The target was a MafI family immunity protein from Gammaproteobacteria.

Target sequence: MATVAGTKLKSLGETFNDRVSAEELNYALSYIDFGEEPLALEMLCDHICEHEIIITKNEYESICKLNSSLNNPLDKNVINHLKSLISS

Starting nanobody, numbered sequentially along the chain: QVQLQESGGGLVQPGGSLRLSCAASGFTFSIAYMYWVRQAPEKGLEWVSTIRWRTGKIYYKDSVKGRFTVSRDNAKNTLYLQMNSLKPEDAAQYYCAADTPENLGLLAYRGQGTQVTVSS

Computed backbone of the complex, before any changes:
Amino acid sequence: MATVAGTKLKSLGETFNDRVSAEELNYALSYIDFGEEPLALEMLCDHICEHEIIITKNEYESICKLNSSLNNPLDKNVINHLKSLISS
Amino acid sequence: QVQLQESGGGLVQPGGSLRLSCAASGFTFSIAYMYWVRQAPEKGLEWVSTIRWRTGKIYYKDSVKGRFTVSRDNAKNTLYLQMNSLKPEDAAQYYCAADTPENLGLLAYRGQGTQVTVSS
């Protein structure tokens, strides 16, 4: 059964289809089906940071909202790194 | 042929510690992820911790953060789970698992498990 957070995270993840490899994106999102939405978010964000993927301000804000709703799984360093990846 | 062998389980009192090992062999390709899952009697599998092999980033389930520590020994292809401050709810059969870049599917390779029992 899909959760609200899991559904939003899948939708967010799909916006990265042309920036994140399909294999890594699908692997991270697969944790949602096992009830591990916080892990799925962490893995997606770590991949974004590792590859310096440029994100939009709206994407950053969506990540922050999901992070809060999932009890803040992201480290402060990851959040700061993501902020630095927002397009100018 | 990939093989994973867990060891180090046993009986411990609440508040005690155990260190689990997972010896990996048979990999002709790189490892993408290794992870620990556990299963208590009449319960489903529960994810505990994952390591992203390339970067060494370690992820923990919230309920074990601060108590469990994953580490690895690349020379021995061995993954460790140091479990401190053990609680009765940690009692379970613990499994080590691995995924490769060619087979990115959760629990593609899994060992036979090692039993952790927590009782006074």
């Amino acid at each position: 059964m899909a959760t609200v957070a899991g559904t939003k995270l899948k939708s967010l993840g799909e916006t990265f289809n042309d920036r994140v490899s399909a294999e890594e994106l699908n692997y991270a999102l697969s944790y949602i089906d096992f009830g591990e939405e916080p892990l799925a978010l962490e893995m997606l964000c770590d991949h974004i940071c590792e590859h310096e993927i440029i994100i939009t301000k709206n994407e950053y804000e969506s990540i922050c909202k999901l992070n809060s709703s999932l009890n803040n799984p992201l480290d402060k360093n990851v959040i700061n790194h993501l902020k630095s990846l927002i397009s100018s | 042929q990939v093989q994973l062998q867990e060891s180090g389980g046993g009986l411990v009192q609440p508040g005690g510690s155990l260190r689990l090992s997972c010896a990996a062999s048979g990999f002709t390709f790189s490892i993408a992820y290794m992870y620990w899952v556990r299963q208590a009697p009449e319960k489903g599998l529960e994810w505990v911790s994952t390591i992203r092999w390339r970067t060494g980033k370690i992820y923990y389930k919230d309920s074990v953060k601060g108590r469990f520590t994953v580490s690895r020994d690349n020379a021995k292809n061995t993954l460790y789970l140091q479990m401190n401050s053990l609680k009765p709810e940690d009692a379970a059969q613990y499994y080590c698992a691995a995924d490769t870049p060619e087979n990115l599917g959760l629990l593609a390779y899994r060992g036979q498990g090692t039993q952790v029992t927590v009782s006074s």

Every structure and binding verdict here came from computation rather than from experiment.

## Variant 1: Y33M and K57N

Swapping Y33M and K57N into the starting nanobody was predicted to impair binding severely. In CDR1, Y33 had rested against target Y27 and hydrogen-bonded to target E24, while K57 in CDR2 had formed a salt bridge with target D46. The variant gave no reliable bound structure. Methionine lacks the ring and hydroxyl, and asparagine lacks the charge, so either swap could have been responsible.

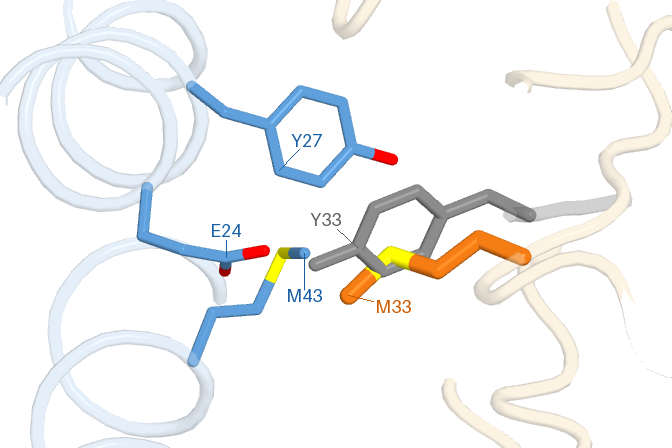
Y33M is shown with the old side chain in gray, the new one in orange, and target E24, Y27 and M43 in blue. Dashes in these pictures mark polar contacts in a single prediction; the description keeps to bonds found in a majority of the models.

## Variant 2: R52S and P101E

For R52S with P101E, the predicted effect was strongly negative. R52 in CDR2 had made salt bridges to target E24 and E50, whereas P101 in CDR3 had no consistent partner. The new complex could not be modelled with confidence. Losing a long, positive side chain between acidic residues seemed the likelier cause, although the pairing left this unproven.

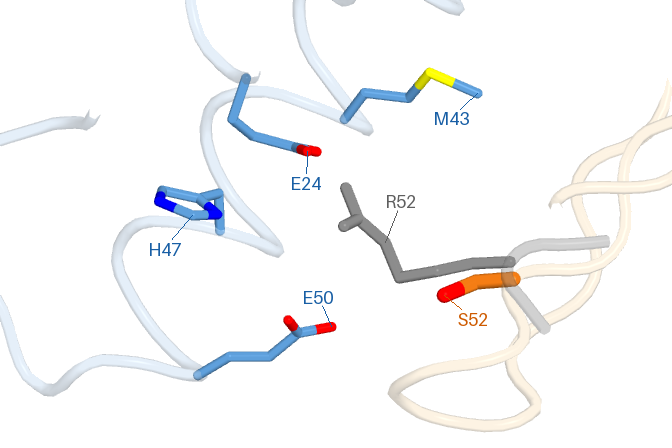
R52S is shown near target E24, M43, H47 and E50, with the variant laid onto the earlier design's pose.

## Variant 3: Y33I

On its own, Y33I was predicted to impair binding. Isoleucine kept this CDR1 position hydrophobic, but offered neither a flat ring for target Y27 nor a hydroxyl for target E24. Its placement was uncertain, yet the outcome suggested that hydrophobicity alone was not enough here.

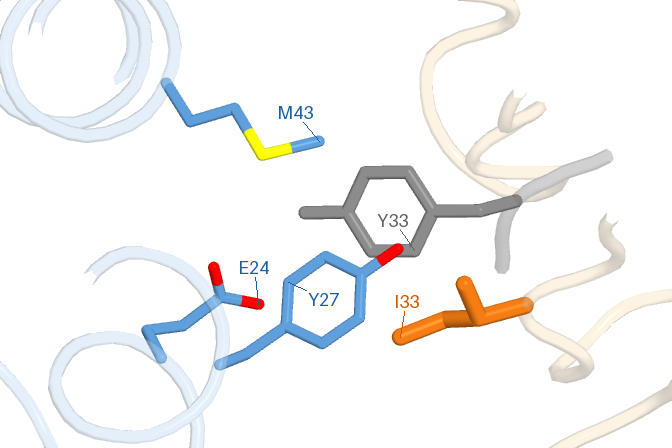
Y33I appears beside target E24, Y27 and M43.

## Variant 4: T50H

The CDR2 swap T50H had a large negative predicted effect. The compact threonine had sat against target M43, and with histidine no dependable binding arrangement emerged. A bigger, polar ring may have been difficult to accommodate so close to the target helix.

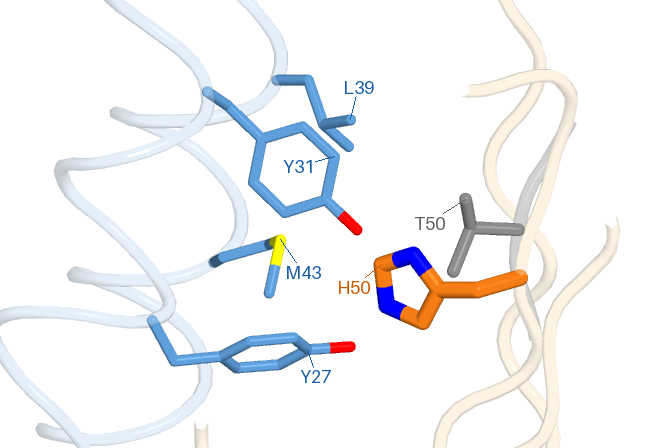
T50H is drawn among target Y27, Y31, L39 and M43.

## Variant 5: Y59F and L104K

Together, Y59F and L104K were predicted to impair binding. Y59 in CDR2 had lain across target L39, E42 and M43 and hydrogen-bonded to target D46. L104 in CDR3 had pressed against target E23 and Y27. The new contacts could not be established, leaving both the missing hydroxyl and the exchange of a hydrophobic side chain for a charged one as possible causes.

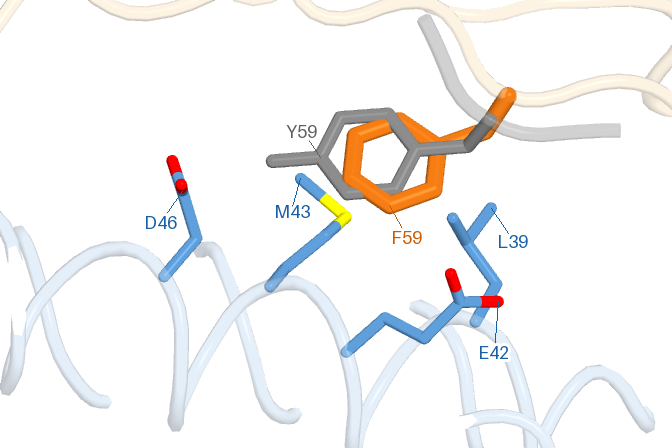
Y59F is shown with target L39, E42, M43 and D46.

## Variant 6: T55N and Y59M

The predicted effect of T55N with Y59M, both in CDR2, was sharply negative. T55 had only grazed target E50, so Y59 had much more to lose. No trustworthy complex emerged. Flexible methionine was plausibly a poor substitute for a rigid ring bearing a hydroxyl, though T55N may have contributed.

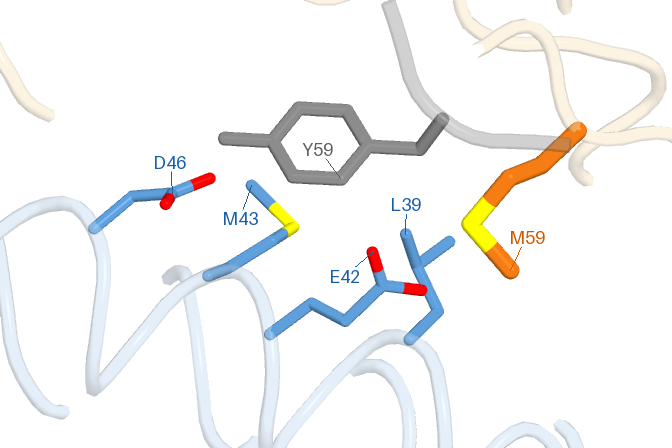
Y59M appears next to target L39, E42, M43 and D46.

## Variant 7: Y59W

Y59W alone was predicted to impair binding greatly. Tryptophan preserved aromatic character, but the nanobody could no longer be placed reliably. The site formed by target L39, E42, M43 and D46 therefore seemed to need more than just a ring, perhaps tyrosine's particular size and the position of its hydroxyl.

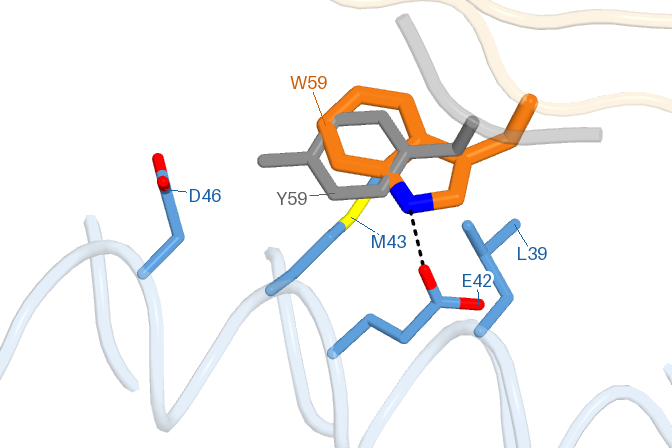
Y59W is drawn with target L39, E42, M43 and D46.

## Variant 8: Y59N and L106T

Combining Y59N with L106T gave a strongly negative predicted effect. L106 in CDR3 had nestled among the target's aromatic Y27, Y31 and F34, while Y59 had covered the neighbouring helix. Both swaps put small polar residues in place of larger packing surfaces, which probably cost hydrophobic contact. The bound structure was too uncertain to confirm this, and the starting design remained the current lead.

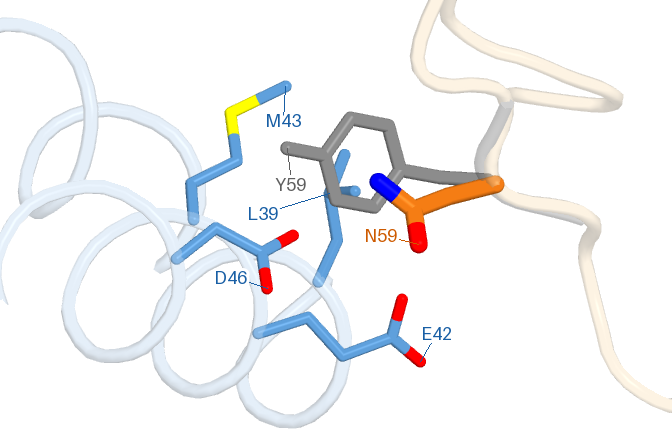
Y59N is shown by target L39, E42, M43 and D46, with the variant superimposed on the earlier design's pose.

## Variant 9: D99S

The CDR3 swap D99S was predicted to improve binding substantially. Aspartate had only brushed target Y27, whereas serine settled against it. In CDR2, R52 also gained packing with target E50, as did K57 with target D46. A small neutral residue may have fitted more easily beside the ring, and removing a negative charge may have eased repulsion from this acidic surface. The variant became the current lead.

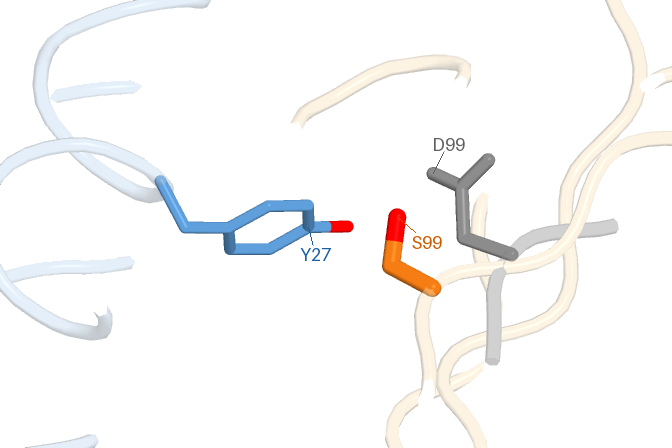
D99S is shown beside target Y27.

## Variant 10: P101E and G105N

Adding P101E and G105N to the current lead had a positive predicted effect. Neither CDR3 position held a persistent target contact before or after. Elsewhere, binder L104 gained packing against target Y27, while framework W47 lost the contact it had made with target Y31 in the previous lead. Replacing proline and glycine can alter a loop's preferred shape, but the contacts did not clearly explain the gain. Both swaps were carried forward.

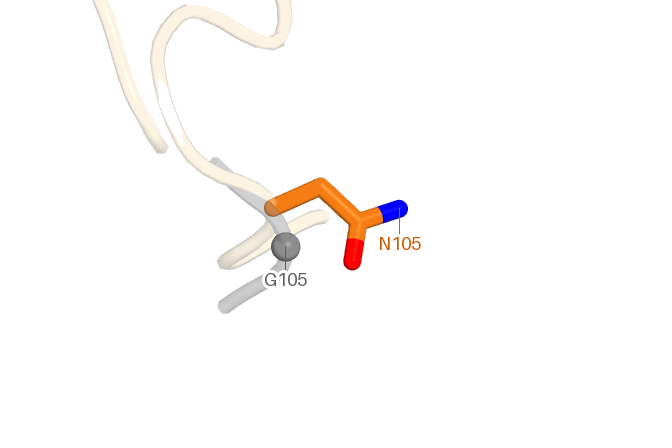
G105N is shown with no target residue close enough to be drawn.

## Variant 11: T28Y and W53L

T28Y in CDR1 and W53L in CDR2 were jointly predicted to improve binding. Neither the old residues nor the new ones steadily engaged the target, and binder Y33 lost its hydrogen bond to target E24. The contacts thus left the benefit unexplained, and neither swap could be credited separately. Both joined D99S, P101E and G105N in the current lead.

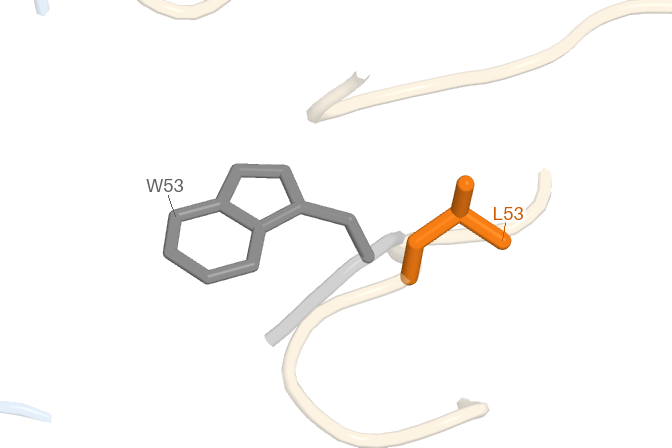
W53L appears without any target residue near enough to include.

## Variant 12: R52K and L104S

R52K with L104S was predicted to impair binding heavily. In the current lead, R52 hydrogen-bonded to the backbone of target M43 and formed a salt bridge with target E50. Lysine paired with target E24 and E50 but lost the backbone bond. L104 had contacted target E23, E24 and Y27, and serine traded the E24 contact for packing and a hydrogen bond with target N26.

Binder Y35 in CDR1 also lost its packing and hydrogen bond with target Y27. New polar contacts, including a salt bridge from binder K57 to target E42, apparently did not compensate. Arginine's hydrogen-bonding geometry, leucine's hydrophobic bulk, or both may have mattered more.

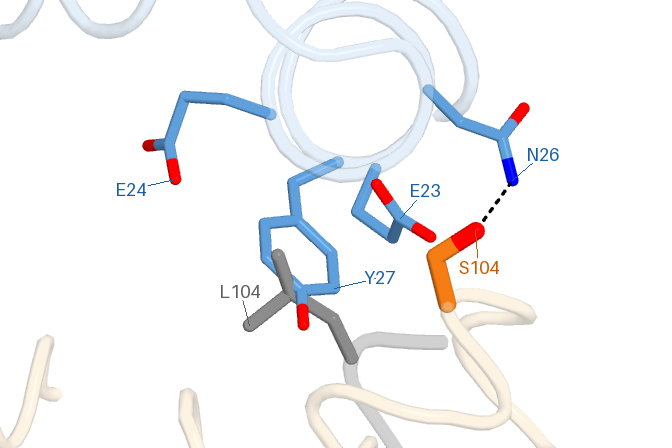
L104S is drawn with target E23, E24, N26 and Y27.

## Variant 13: R52G and S99D

The predicted effect of R52G with the reversion S99D was strongly negative. Glycine retained none of arginine's contacts with target M43 and E50. Aspartate packed against and hydrogen-bonded to target Y27, which S99 only skimmed in the current lead, but binder Y35 lost its hold on that ring and binder T50 parted from target M43. Both swaps made the nanobody more negative, and given the earlier gain from D99S, both may have hurt.

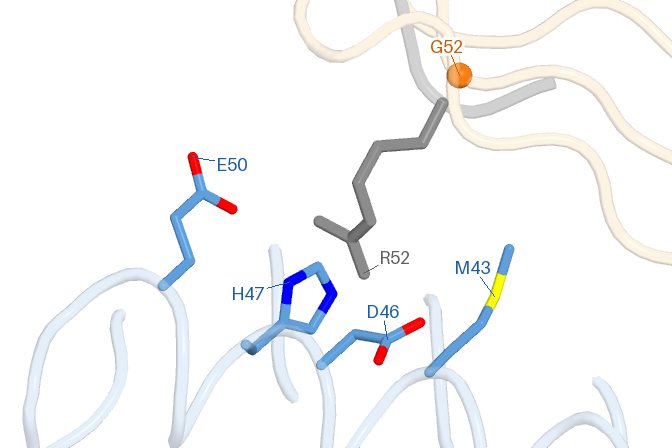
R52G is shown near target M43, D46, H47 and E50.

## Variant 14: L104Y and L107M

In CDR3, L104Y and L107M were predicted to impair binding markedly. Tyrosine kept leucine's contacts with target E23, E24 and Y27 and added a hydrogen bond to E24. L107 had leaned on target F34, however, and methionine found no lasting partner. Binder Y35 also lost its hydrogen bond to target Y27. The cost could have come from leaving F34 or from accommodating the larger tyrosine.

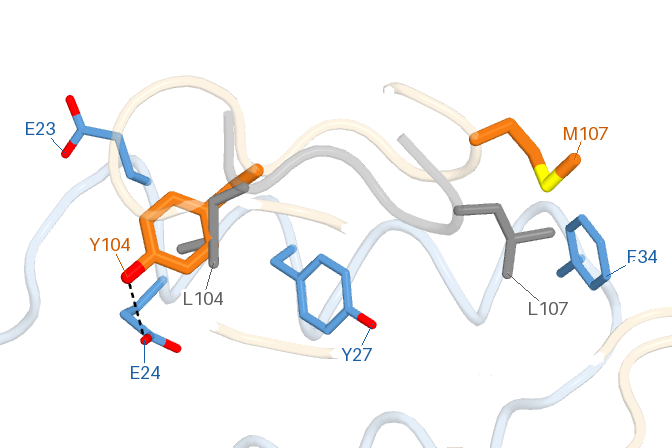
L104Y and L107M appear with target E23, E24, Y27 and F34.

## Variant 15: R52N and N105D

Pairing R52N with N105D produced a large negative predicted effect. Short, neutral N52 did not maintain arginine's links to target M43 and E50, and D105 lost the faint contact that N105 had with target Y27. Binder Y33 regained its hydrogen bond to target E24, while binder Y35 lost its bond to target Y27. Removing a positive charge and adding a negative one probably suited this acidic face poorly.

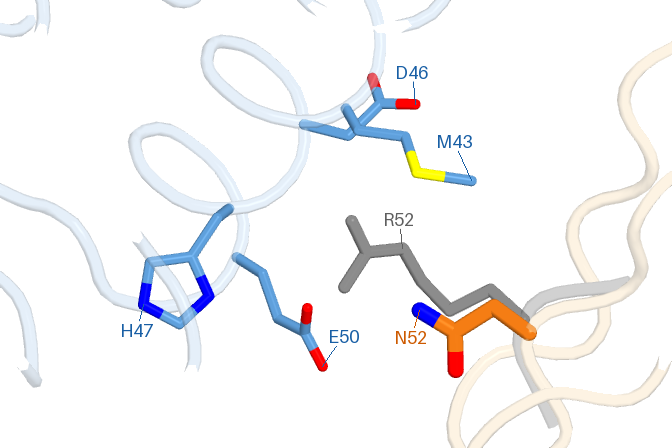
R52N is drawn alongside target M43, D46, H47 and E50.

## Variant 16: Y59S and S99D

Y59S combined with S99D was predicted to impair binding severely. Serine was presumably too small to span target L39, E42, M43 and D46 as tyrosine had, and S99D undid a favorable swap beside target Y27. No credible bound structure emerged, and the two effects could not be separated.

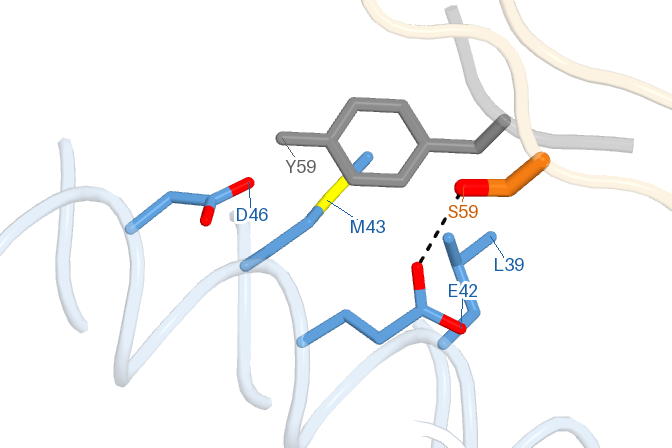
Y59S is shown with target L39, E42, M43 and D46.

## Variant 17: Y33F

Y33F left predicted binding essentially unchanged. Phenylalanine lay against target Y27 and M43 just as tyrosine did in the current lead, where the hydrogen bond to target E24 was already absent. Taken with the earlier isoleucine and methionine variants, this suggested that the ring was the useful part and that the hydroxyl was dispensable in this background. The current lead kept Y33.

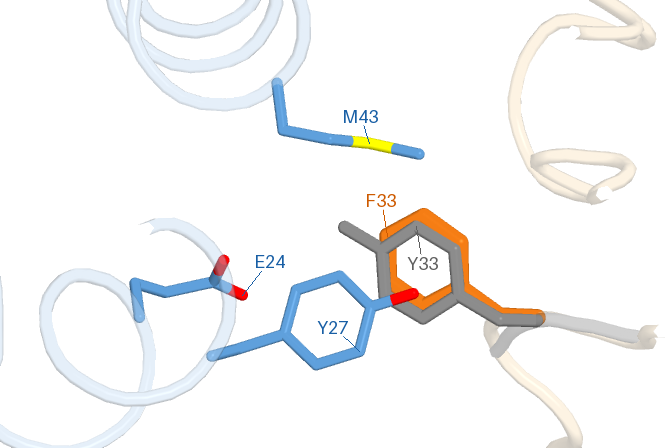
Y33F appears beside target E24, Y27 and M43.

## Variant 18: R54Q

For R54Q in CDR2, the predicted effect was negative. Arginine had formed a salt bridge with target E50, while neutral glutamine made no stable contact. Binder Y35 also lost contact with target Y27, and binder K57 lost its packing against target D46. As a lone swap, this gave more direct support to the idea that positive charge near E50 helped seat the nanobody.

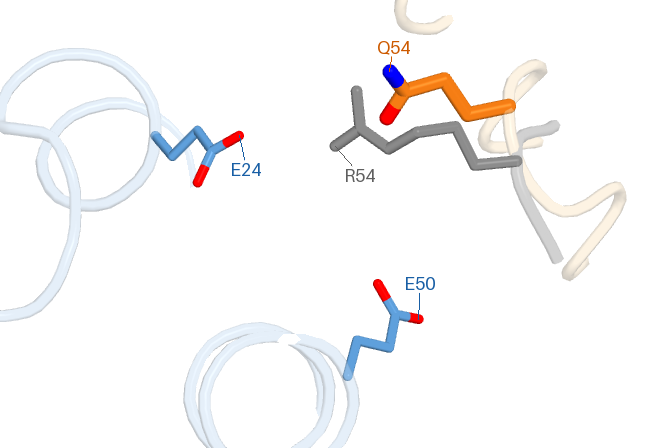
R54Q is shown near target E24 and E50.

## Variant 19: L106V

The CDR3 swap L106V was predicted to impair binding. Valine still met target Y27, Y31 and F34, but no longer reached target S30 as leucine had. Binder L104 lost its packing with target Y27, although framework W47 gained contact with target Y31. The shorter side chain, branched close to the backbone, probably filled this aromatic patch less well.

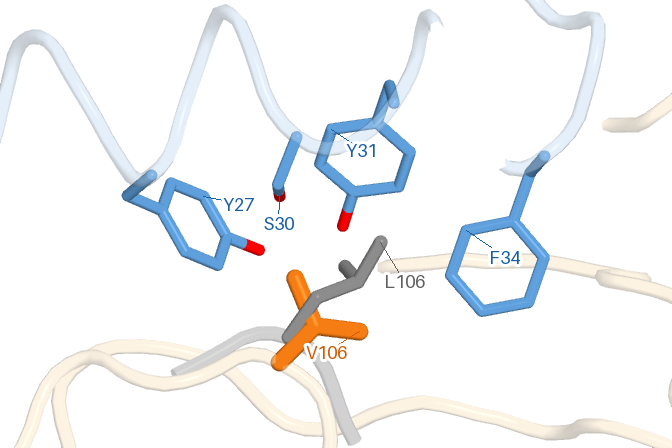
L106V is drawn among target Y27, S30, Y31 and F34.

## The final design and what the target wanted

The best design overall was variant 11, which carried T28Y, W53L, D99S, P101E and G105N. It had a confidently modelled interface and was predicted to bind far better than the starting nanobody.

Final sequence: QVQLQESGGGLVQPGGSLRLSCAASGFYFSIAYMYWVRQAPEKGLEWVSTIRLRTGKIYYKDSVKGRFTVSRDNAKNTLYLQMNSLKPEDAAQYYCAASTEENLNLLAYRGQGTQVTVSS

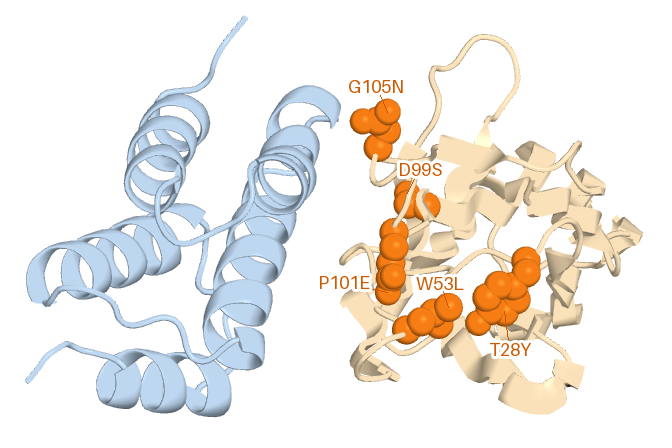
The whole final complex is shown with the target in pale blue, the binder in pale orange, and the side chains that differ from the start as orange spheres.

The predictions favored positive side chains facing the target's acidic residues: arginines at binder positions 52 and 54 for target E50, and lysine at 57 for target D46. Of these, only position 54 was tested alone. Framework K61 also paired with target E36 but was never varied.

For packing, they favored an aromatic ring at binder position 33, compact threonine at 50, tyrosine at 59 and leucine at 106, with paired swaps also supporting leucines at 104 and 107. Together with the untested binder residues Y35, L45 and W47, these covered the target surface around Y27, Y31, F34, L39 and M43. At binder position 99, small neutral serine was preferred to aspartate.

The predictions argued against removing the CDR2 positive charges, returning an acid to position 99, replacing Y59, or resizing the side chains at 50 and 106. An added hydrogen bond or salt bridge was no assurance of better predicted binding when existing contacts were lost along with it.